The binder covered a mostly helical surface of a bacterial nucleoside triphosphate pyrophosphatase, where small hydrophobic patches lay among charged side chains, with a strand running along one side. All structures and effects described here were computed, and none was confirmed by experiment.

Target sequence: MSFVSAPLVLASGSSARRQMLEAVGLDPIIAPAAVDEDEVKASCKQAGLTAAETAEALAETKAQRVAAKYPDHYVLGCDQIMSLSVTGEETRWFDKPKDANDLKNHLETISGKTHHLETAAVLLYRGARIWHQVTRPALTVRRLSPEFIDAYIAAGGDDLLACVGGYQIEGLGPHLFTRIEGDEFSIRGLPLLALLGFLRDRNVVPG

Starting binder, a 71-residue minibinder: NKKEKEILKKLFDILFADFLYFLIIYRKAVLEEIKKSGGKDPFEEDNRADKQLNKQFQKFFKEYDKLFEKD

The predicted pose of the binder on its target:
């Protein structure tokens, strides 16, 4: 039984996204479109775009960067921004921690609060956007002691720095939370169920 | 040199944010037209606007890659 019949390109260097696609029988071409996005995201926020809108636009742009090389492929772009909204304050955006000290600051900031992972995916085909999805899982962090945070960072190591929010839900991440609302695939960086639904409608995965 | 690359990087970041803002405005307009037309994409069979946006983005990042990307 073959589950893969359509050419798919992943315009991302994320190992989590690649692994999710491979685990469900898709065999994407990996074509990263990395760009230093920090100042661009700050400018988007200042211009009044939401984190969800910014993630959607960045996901589309990443796919657009590689689309010309793959005119007969579905080209998948993705982006994810962690957002924290506290009543009476402007929404804060977070990306991957820069180092262990930054990770500690991230964890202290989200401790005892609910944040969202604004997760966007876009498919391009023959130069046009044919599908998009934005999801917004809500994650409620328990109050974290300084001792727990230090132990968590030591145990997770540098792999935590590759993840928006500084956690891997497929690894040690569940130790942080009391409640998760939303699908685990979106938390890992890809709205996989919606993507598979679209691919089924196109007859490129089994119906 | 490093100073020139830093100045050009800031310019590219500003222009890139402008492209993202325009892209979002465009996508919102398309979604509103889909709602008004009962779910039909007004550009479905001729996505000329998407193709032009794609060409502009590729042109922009071709210049960026020449100047800044190191592999």
């Amino acid at each position: 039984m073959s589950f893969v019949s359509a050419p798919l390109v992943l315009a991302s260097g994320s190992s989590a996204r690649r692994q999710m696609l491979e685990a469900v029988g898709l065999d994407p071409i990996i074509a990263p479109a990395a760009v230093d996005e920090d100042e661009v995201k700050a400018s988007c926020k200042q211009a009044g775009l939401t984190a969800a809108e910014t993630a959607e636009a960045l996901a589309e742009t990443k796919a657009q960067r590689v689309a010309a090389k793959y005119p007969d492929h579905y080209v998948l772009g993705c982006d994810q921004i962690m957002s924290l909204s506290v009543t009476g304050e402007e929404t804060r955006w977070f990306d991957k921690p820069k180092d262990a000290n930054d990770l500690k600051n991230h964890l202290e900031t989200i401790s005892g609060k609910t944040h969202h992972l604004e997760t966007a995916a876009v498919l391009l085909y023959r130069g046009a956007r044919i599908w998009h999805q934005v999801t917004r899982p809500a994650l409620t962090v328990r109050r974290l002691s300084p001792e727990f945070i230090d132990a968590y960072i030591a145990a997770g190591g540098d792999d935590l720095l590759a993840c928006v929010g500084g956690y891997q839900i497929e690894g040690l991440g569940p130790h942080l939370f009391t409640r998760i609302e939303g699908d685990e695939f979106s938390i890992r960086g890809l709205p996989l169920l919606a993507l598979l639904g679209f691919l089924r409608d196109r007859n490129v995965v089994p119906g | 040199n490093k100073k020139e690359k830093e100045i050009l990087k800031k310019l590219f970041d500003i222009l890139f944010a402008d492209f993202l803002y325009f892209l979002i405005i465009y996508r919102k307009a398309v979604l509103e037209e889909i709602k008004k037309s009962g779910g039909k994409d007004p550009f479905e069979e001729d996505n000329r606007a998407d193709k032009q946006l794609n060409k502009q983005f590729q042109k922009f990042f071709k210049e960026y890659d020449k100047l800044f990307e190191k592999d």

In the starting model, the binder's first helix laid Phe16, Leu20, Tyr21 and Ile24 across the target's Val40, Cys44, Leu49, Ala57 and Thr61. Its second helix set Phe57 and Phe61 against target Thr61, Gln64 and Arg65. Each mutant was built on the incumbent, the best design so far, and compared with it.

## Mutant 1

Tyr21 to Phe, Arg27 to Gln and Asp50 to Trp were together predicted to be severely damaging, and the starting design stayed. Tyr21 had rested on target Leu49, Arg27 had formed a salt bridge with target Glu60, and Asp50 had hydrogen-bonded to the backbone of target Arg129. The mutant could not be placed reliably. Losing two polar links was a plausible cause, though no single mutation could be blamed.

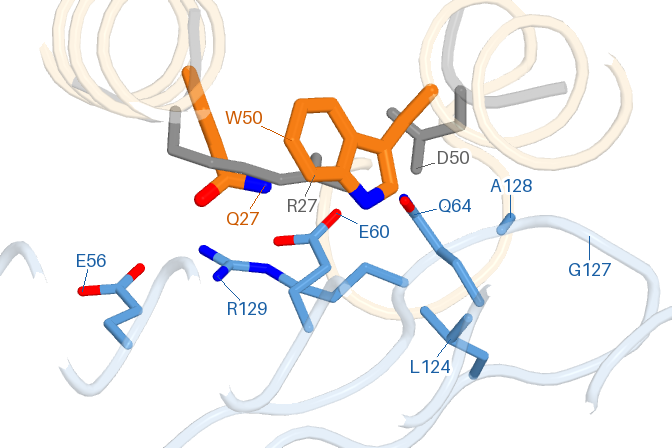
Asp50 to Trp and Arg27 to Gln, laid onto the earlier pose near target Glu60, Ala128 and Arg129, with old side chains gray, new ones orange and target residues blue. Throughout, dashed lines are the polar contacts of just the one model drawn; the text counts only contacts that most of the models share.

## Mutant 2

Ile24 to Met, Asp50 to Asn and Asn54 to Gly were computed to be favorable, giving a new incumbent. Met24 kept the contacts with target Leu49 and Glu53 and reached Glu56 in place of Ala57, perhaps helped by its flexible, unbranched chain. Asn50 and Gly54 only grazed the target. Elsewhere, binder Glu44 gained a salt bridge to target Arg129 and packed against Ile130. The credit belonged to the three mutations jointly.

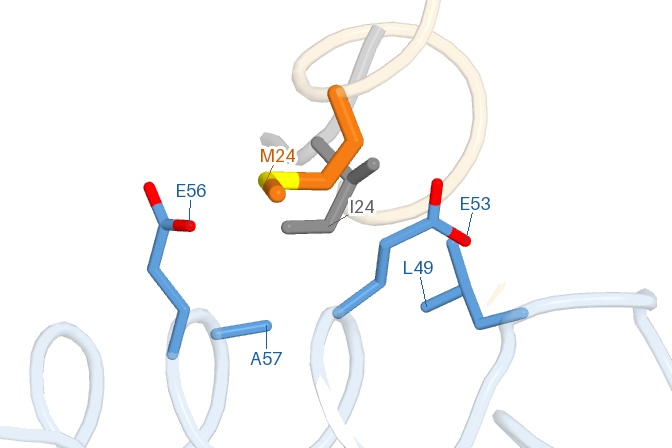
Ile24 to Met beside target Leu49, Glu53, Glu56 and Ala57.

## Mutant 3

Tyr21 to Arg with Phe61 to Leu was predicted to be highly damaging and was discarded. Arg21 stayed on target Ala47 and Leu49 and added a hydrogen bond to the Ala47 backbone. Leu61 kept target Gln64 and Arg65 but no longer reached Thr61, and binder Glu44 lost its new salt bridge. One hydrogen bond apparently could not make up for two aromatic rings.

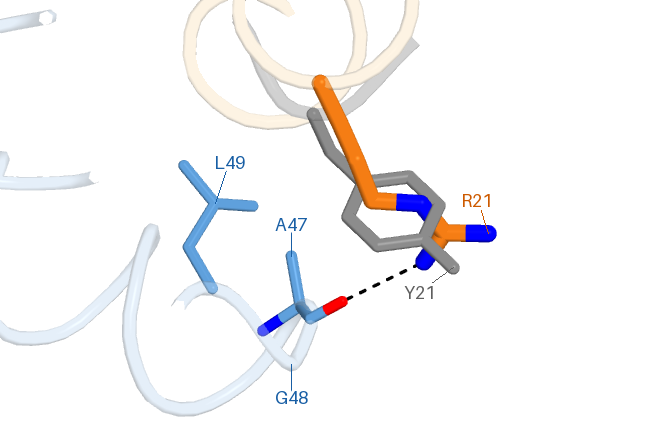
Tyr21 to Arg beside target Ala47, Gly48 and Leu49.

## Mutant 4

The combination of Glu45 to Leu, Asn50 to Asp and Gly54 to Lys was computed to be very unfavorable. All three positions had lain at the fringe of the interface, yet no dependable pose emerged. Asp50 had been compatible with the starting pose, which shifted suspicion to the other two. A long lysine may have been crowded near target Gln64 and Gly127.

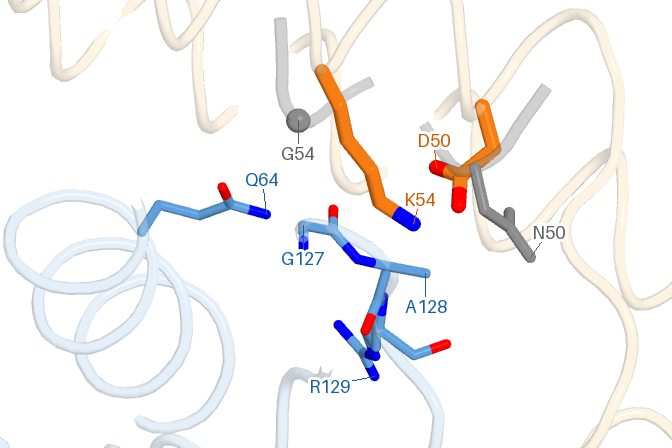
Gly54 to Lys and Asn50 to Asp near target Gln64, Gly127, Ala128 and Arg129.

## Mutant 5

Met24 to Leu and Glu45 to Ala were predicted to be strongly damaging. Where methionine had spanned target Leu49, Glu53 and Glu56, leucine packed only on Ala57, and Ala45 made no lasting contact. The whole binder shifted, and its Phe16 left target Val40. Methionine's reach probably mattered, since hydrophobicity alone did not preserve its contacts.

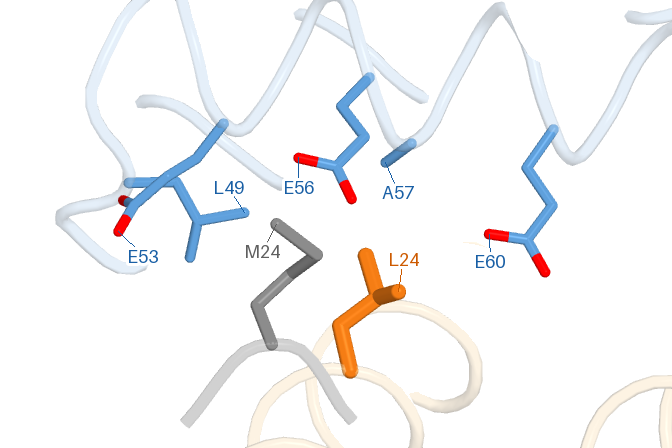
Met24 to Leu among target Leu49, Glu53, Glu56 and Ala57.

## Mutant 6

Phe16 to Leu paired with Leu20 to Ala was computed to be unfavorable. Leu16 held on to target Thr61 but traded Val40 for Val35. Leu20 had packed on target Cys44 and Ala57, whereas alanine merely brushed the surface. Binder Ala17 picked up target Val40, but the two smaller side chains likely left this hydrophobic patch underfilled.

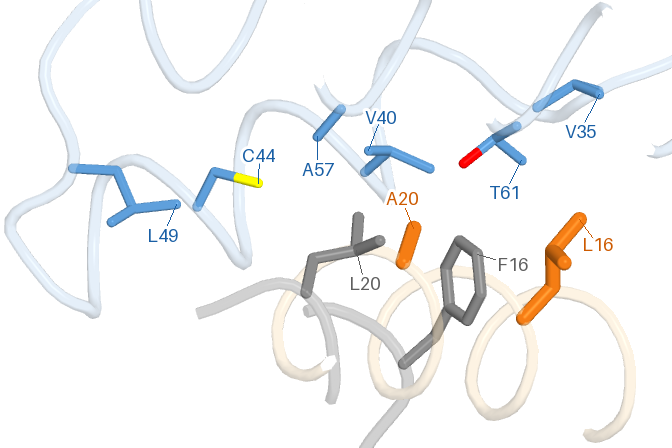
Leu20 to Ala and Phe16 to Leu near target Val35, Val40, Cys44, Ala57 and Thr61.

## Mutant 7

Phe43 to Leu, Glu44 to Ala and Phe61 to Leu were predicted to be severely damaging as a set. Phe43 had hardly met the target, but Glu44 had tied the binder's loop to the target strand, through the Arg129 salt bridge, packing on Ile130 and Trp131, and hydrogen bonds to His132. Alanine kept none of this, and Leu61 again fell short of target Thr61. Either loss could have contributed.

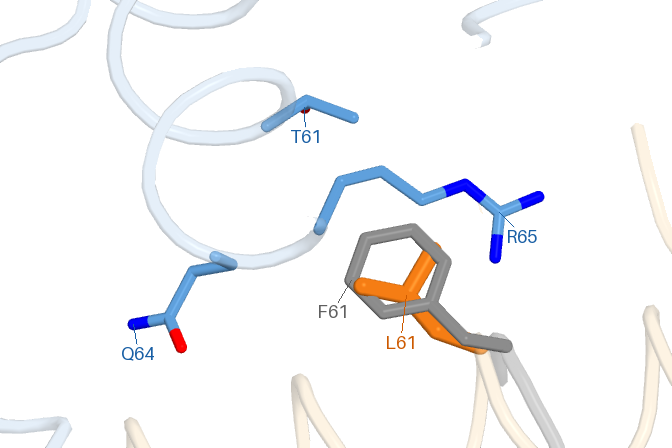
Phe61 to Leu against target Thr61, Gln64 and Arg65.

## Mutant 8

Asp13 to Lys and Asp18 to Leu were predicted to be advantageous, and both passed into the incumbent. Asp13 had sat close to the like charge of target Glu39, and lysine now packed against that residue. Leu18 made no persistent contact. Relief of repulsion seemed the likeliest reason for the gain, which came even though binder Lys9 lost its salt bridge to target Asp36.

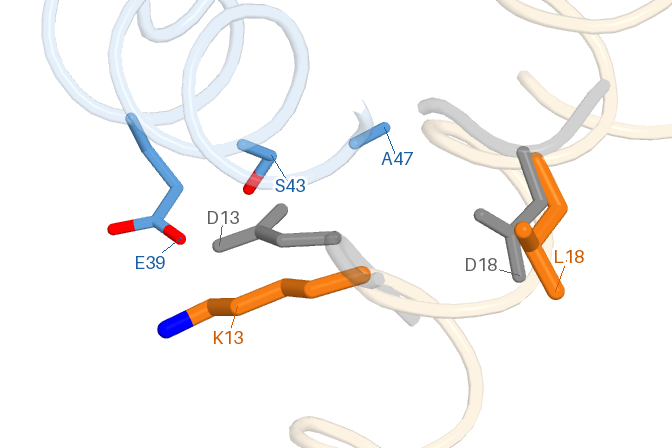
Asp13 to Lys and Asp18 to Leu near target Glu39, Ser43 and Ala47.

## Mutant 9

Leu20 to Arg with Gly54 to Gln was computed to be highly unfavorable. The binder had no credible placement, so its new contacts were unknown. Arginine would have brought a charge into the nonpolar spot at target Cys44 and Ala57, and glutamine, like lysine earlier, may have been too long for position 54.

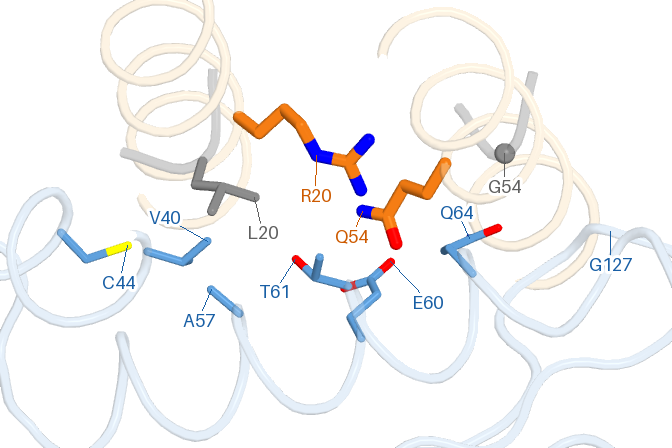
Leu20 to Arg and Gly54 to Gln, laid onto the earlier pose near target Cys44, Ala57, Gln64 and Gly127.

## Mutant 10

Tyr21 to Trp and Met24 to His were predicted to be damaging. The larger ring at 21 retained target Leu49 but lost Ala47. His24 hydrogen-bonded to target Glu53 while giving up methionine's packing on Leu49, Glu56 and Ala57, and binder Leu20 came off target Cys44. As in mutant 3, a new hydrogen bond seemed a poor exchange for packing.

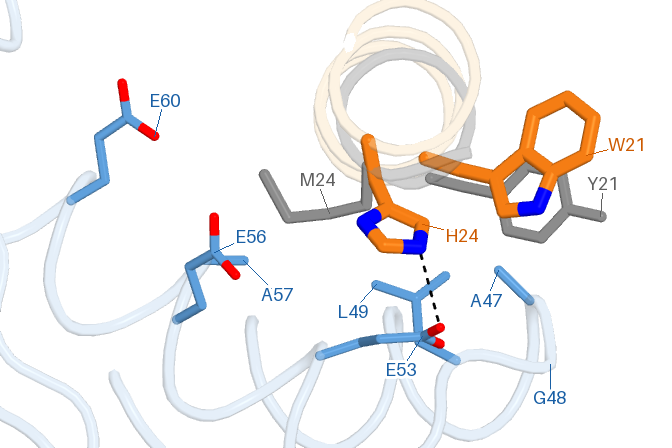
Met24 to His and Tyr21 to Trp near target Ala47, Leu49, Glu53 and Ala57.

## Mutant 11

Lys13 to Gln together with Phe61 to Leu was computed to be very unfavorable. No trustworthy pose remained. The mutations removed the positive charge beside target Glu39 and the ring lying across target Thr61, Gln64 and Arg65. Leu61 had now accompanied three large losses with different partners, which implicated it, although it was never tested alone.

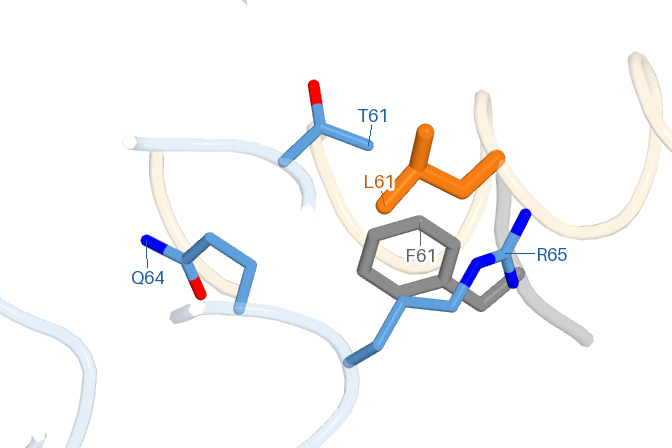
Phe61 to Leu near target Thr61, Gln64 and Arg65.

## Mutant 12

Ala17 to Pro and Asn50 to Ala were predicted to be strongly damaging. Pro17 still packed on target Ser43, while Ala50 only skimmed target Ala128, where asparagine had packed. Binder Phe61 also lost target Thr61. These changes were modest for so large a drop. Proline lacks a backbone amide hydrogen and may have strained the first helix.

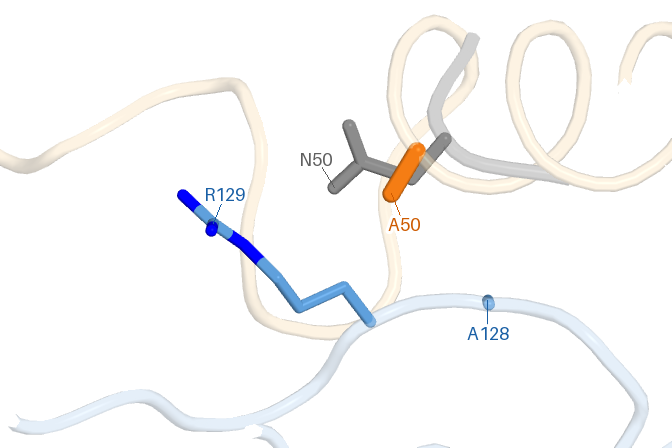
Asn50 to Ala beside target Ala128 and Arg129.

## Mutant 13

Asp41 to Thr with Arg48 to Lys was computed to be favorable, and this mutant became the incumbent. Neither position touched the target consistently, before or after, so the contacts did not explain the gain. An effect on the binder's loop and the start of its second helix was conceivable.

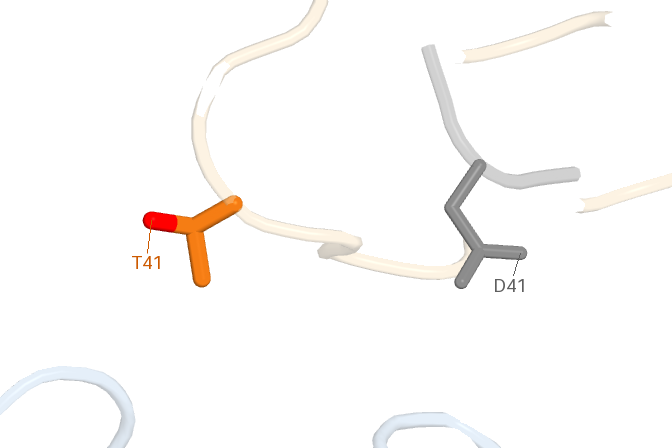
Asp41 to Thr, with the old binder laid onto the new pose and no target residue close enough to draw.

## Mutant 14

Ser37 to Glu and Lys40 to Met were predicted to be severely damaging. Both positions had been clear of the target, yet the mutant had no reliable pose. The contacts offered no reason, though the turn from the first helix into the loop may have been disturbed.

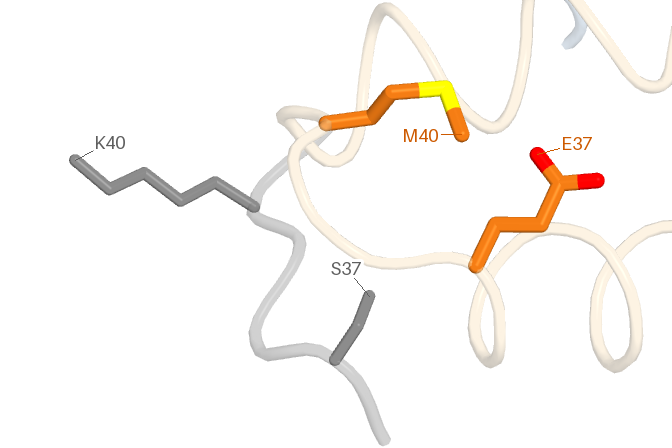
Ser37 to Glu and Lys40 to Met, laid onto the earlier pose, with no target residue near enough to show.

## Mutant 15

Phe12 to Trp with Ile14 to Lys was predicted to be tolerated, with no real change, so the incumbent was kept. Neither the old nor the new side chains engaged the target steadily, which fitted the neutral result.

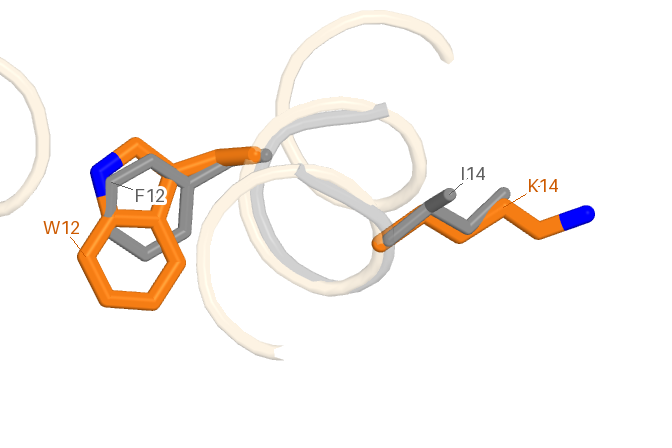
Phe12 to Trp and Ile14 to Lys, with no target residue within drawing range.

## Mutant 16

Ile7 to Ala and Glu63 to Ala were computed to be unfavorable. Neither position lay in the interface, and binder Lys13 even gained a salt bridge to target Glu39. The contacts therefore did not account for the loss, which may have arisen within the binder's own fold.

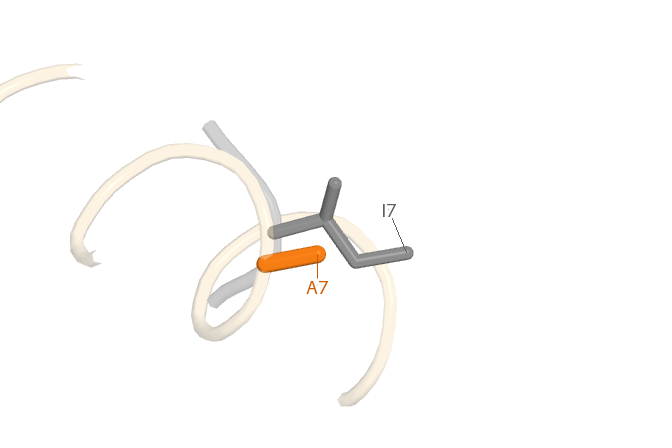
Ile7 to Ala, with no target residue close enough to appear.

## Mutant 17

Ile14 to Lys, Phe16 to Leu and Lys51 to Glu were together predicted to be highly damaging. Lys14 and Glu51 made only glancing contacts, and Leu16 just grazed target Thr61, on which phenylalanine had packed. A new salt bridge from binder Lys13 to target Asp36 did not rescue the design. Lys14 had been tolerated in mutant 15, pointing toward the lost ring or the charge reversal at 51.

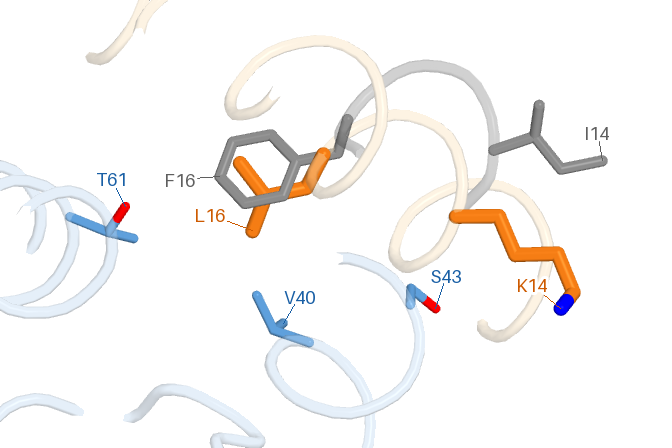
Phe16 to Leu and Ile14 to Lys near target Val40, Ser43 and Thr61.

## Mutant 18

Ile14 to Lys combined with Leu20 to Ala was computed to be very unfavorable. Lys14 formed a salt bridge with target Glu39 as binder Lys13 lost its hold there. Ala20 packed on target Val40 instead of Cys44 and Ala57, and binder Phe57 lost target Glu60 and Thr61. With Lys14 tolerated earlier, shrinking Leu20 was the more probable cause.

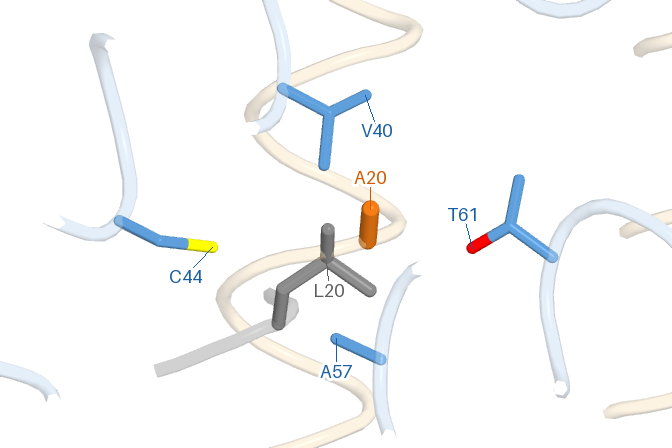
Leu20 to Ala among target Val40, Cys44, Ala57 and Thr61.

## What the predictions favored

The best design was mutant 13, which was predicted to be far better than the start and had a confidently modelled interface. It carried Asp13 to Lys, Asp18 to Leu, Ile24 to Met, Asp41 to Thr, Arg48 to Lys, Asp50 to Asn and Asn54 to Gly.

Final binder: NKKEKEILKKLFKILFALFLYFLMIYRKAVLEEIKKSGGKTPFEEDNKANKQLGKQFQKFFKEYDKLFEKD

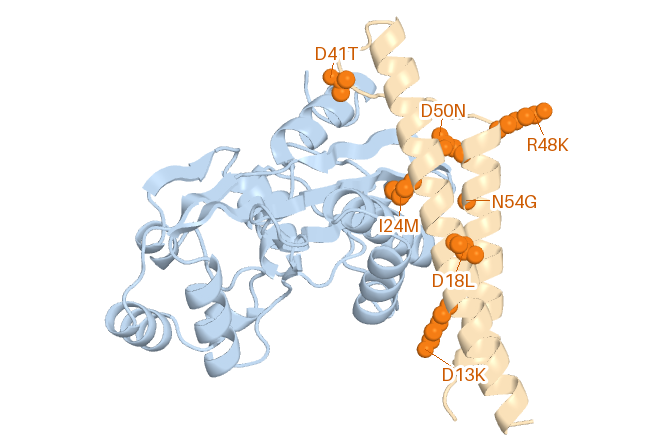
The final complex, with the target pale blue, the binder pale orange and side chains that differ from the start as orange spheres.

Because mutations always came in groups, each preference remained an inference. On the binder's first helix, the predictions favored Phe16 on target Thr61, Leu20 on Cys44 and Ala57, Tyr21 on Ala47 and Leu49, and a flexible Met24 stretching from Leu49 to Glu56. On the second helix, binder Phe57 and Phe61 covered the target around Thr61 and Gln64.

Around this core, the favored design had lysine rather than an acid at 13, facing target Glu39, and salt bridges from Arg27 to target Glu60 and from Asp65 to target Arg65. Binder Glu44 and Asn50 held the target strand by hydrogen bonds to His132 and the Arg129 backbone. The predictions argued against smaller side chains at binder positions 16, 20 and 61, a charge at 20, long side chains at 54, proline in the first helix, and trading hydrophobic packing for a single polar contact.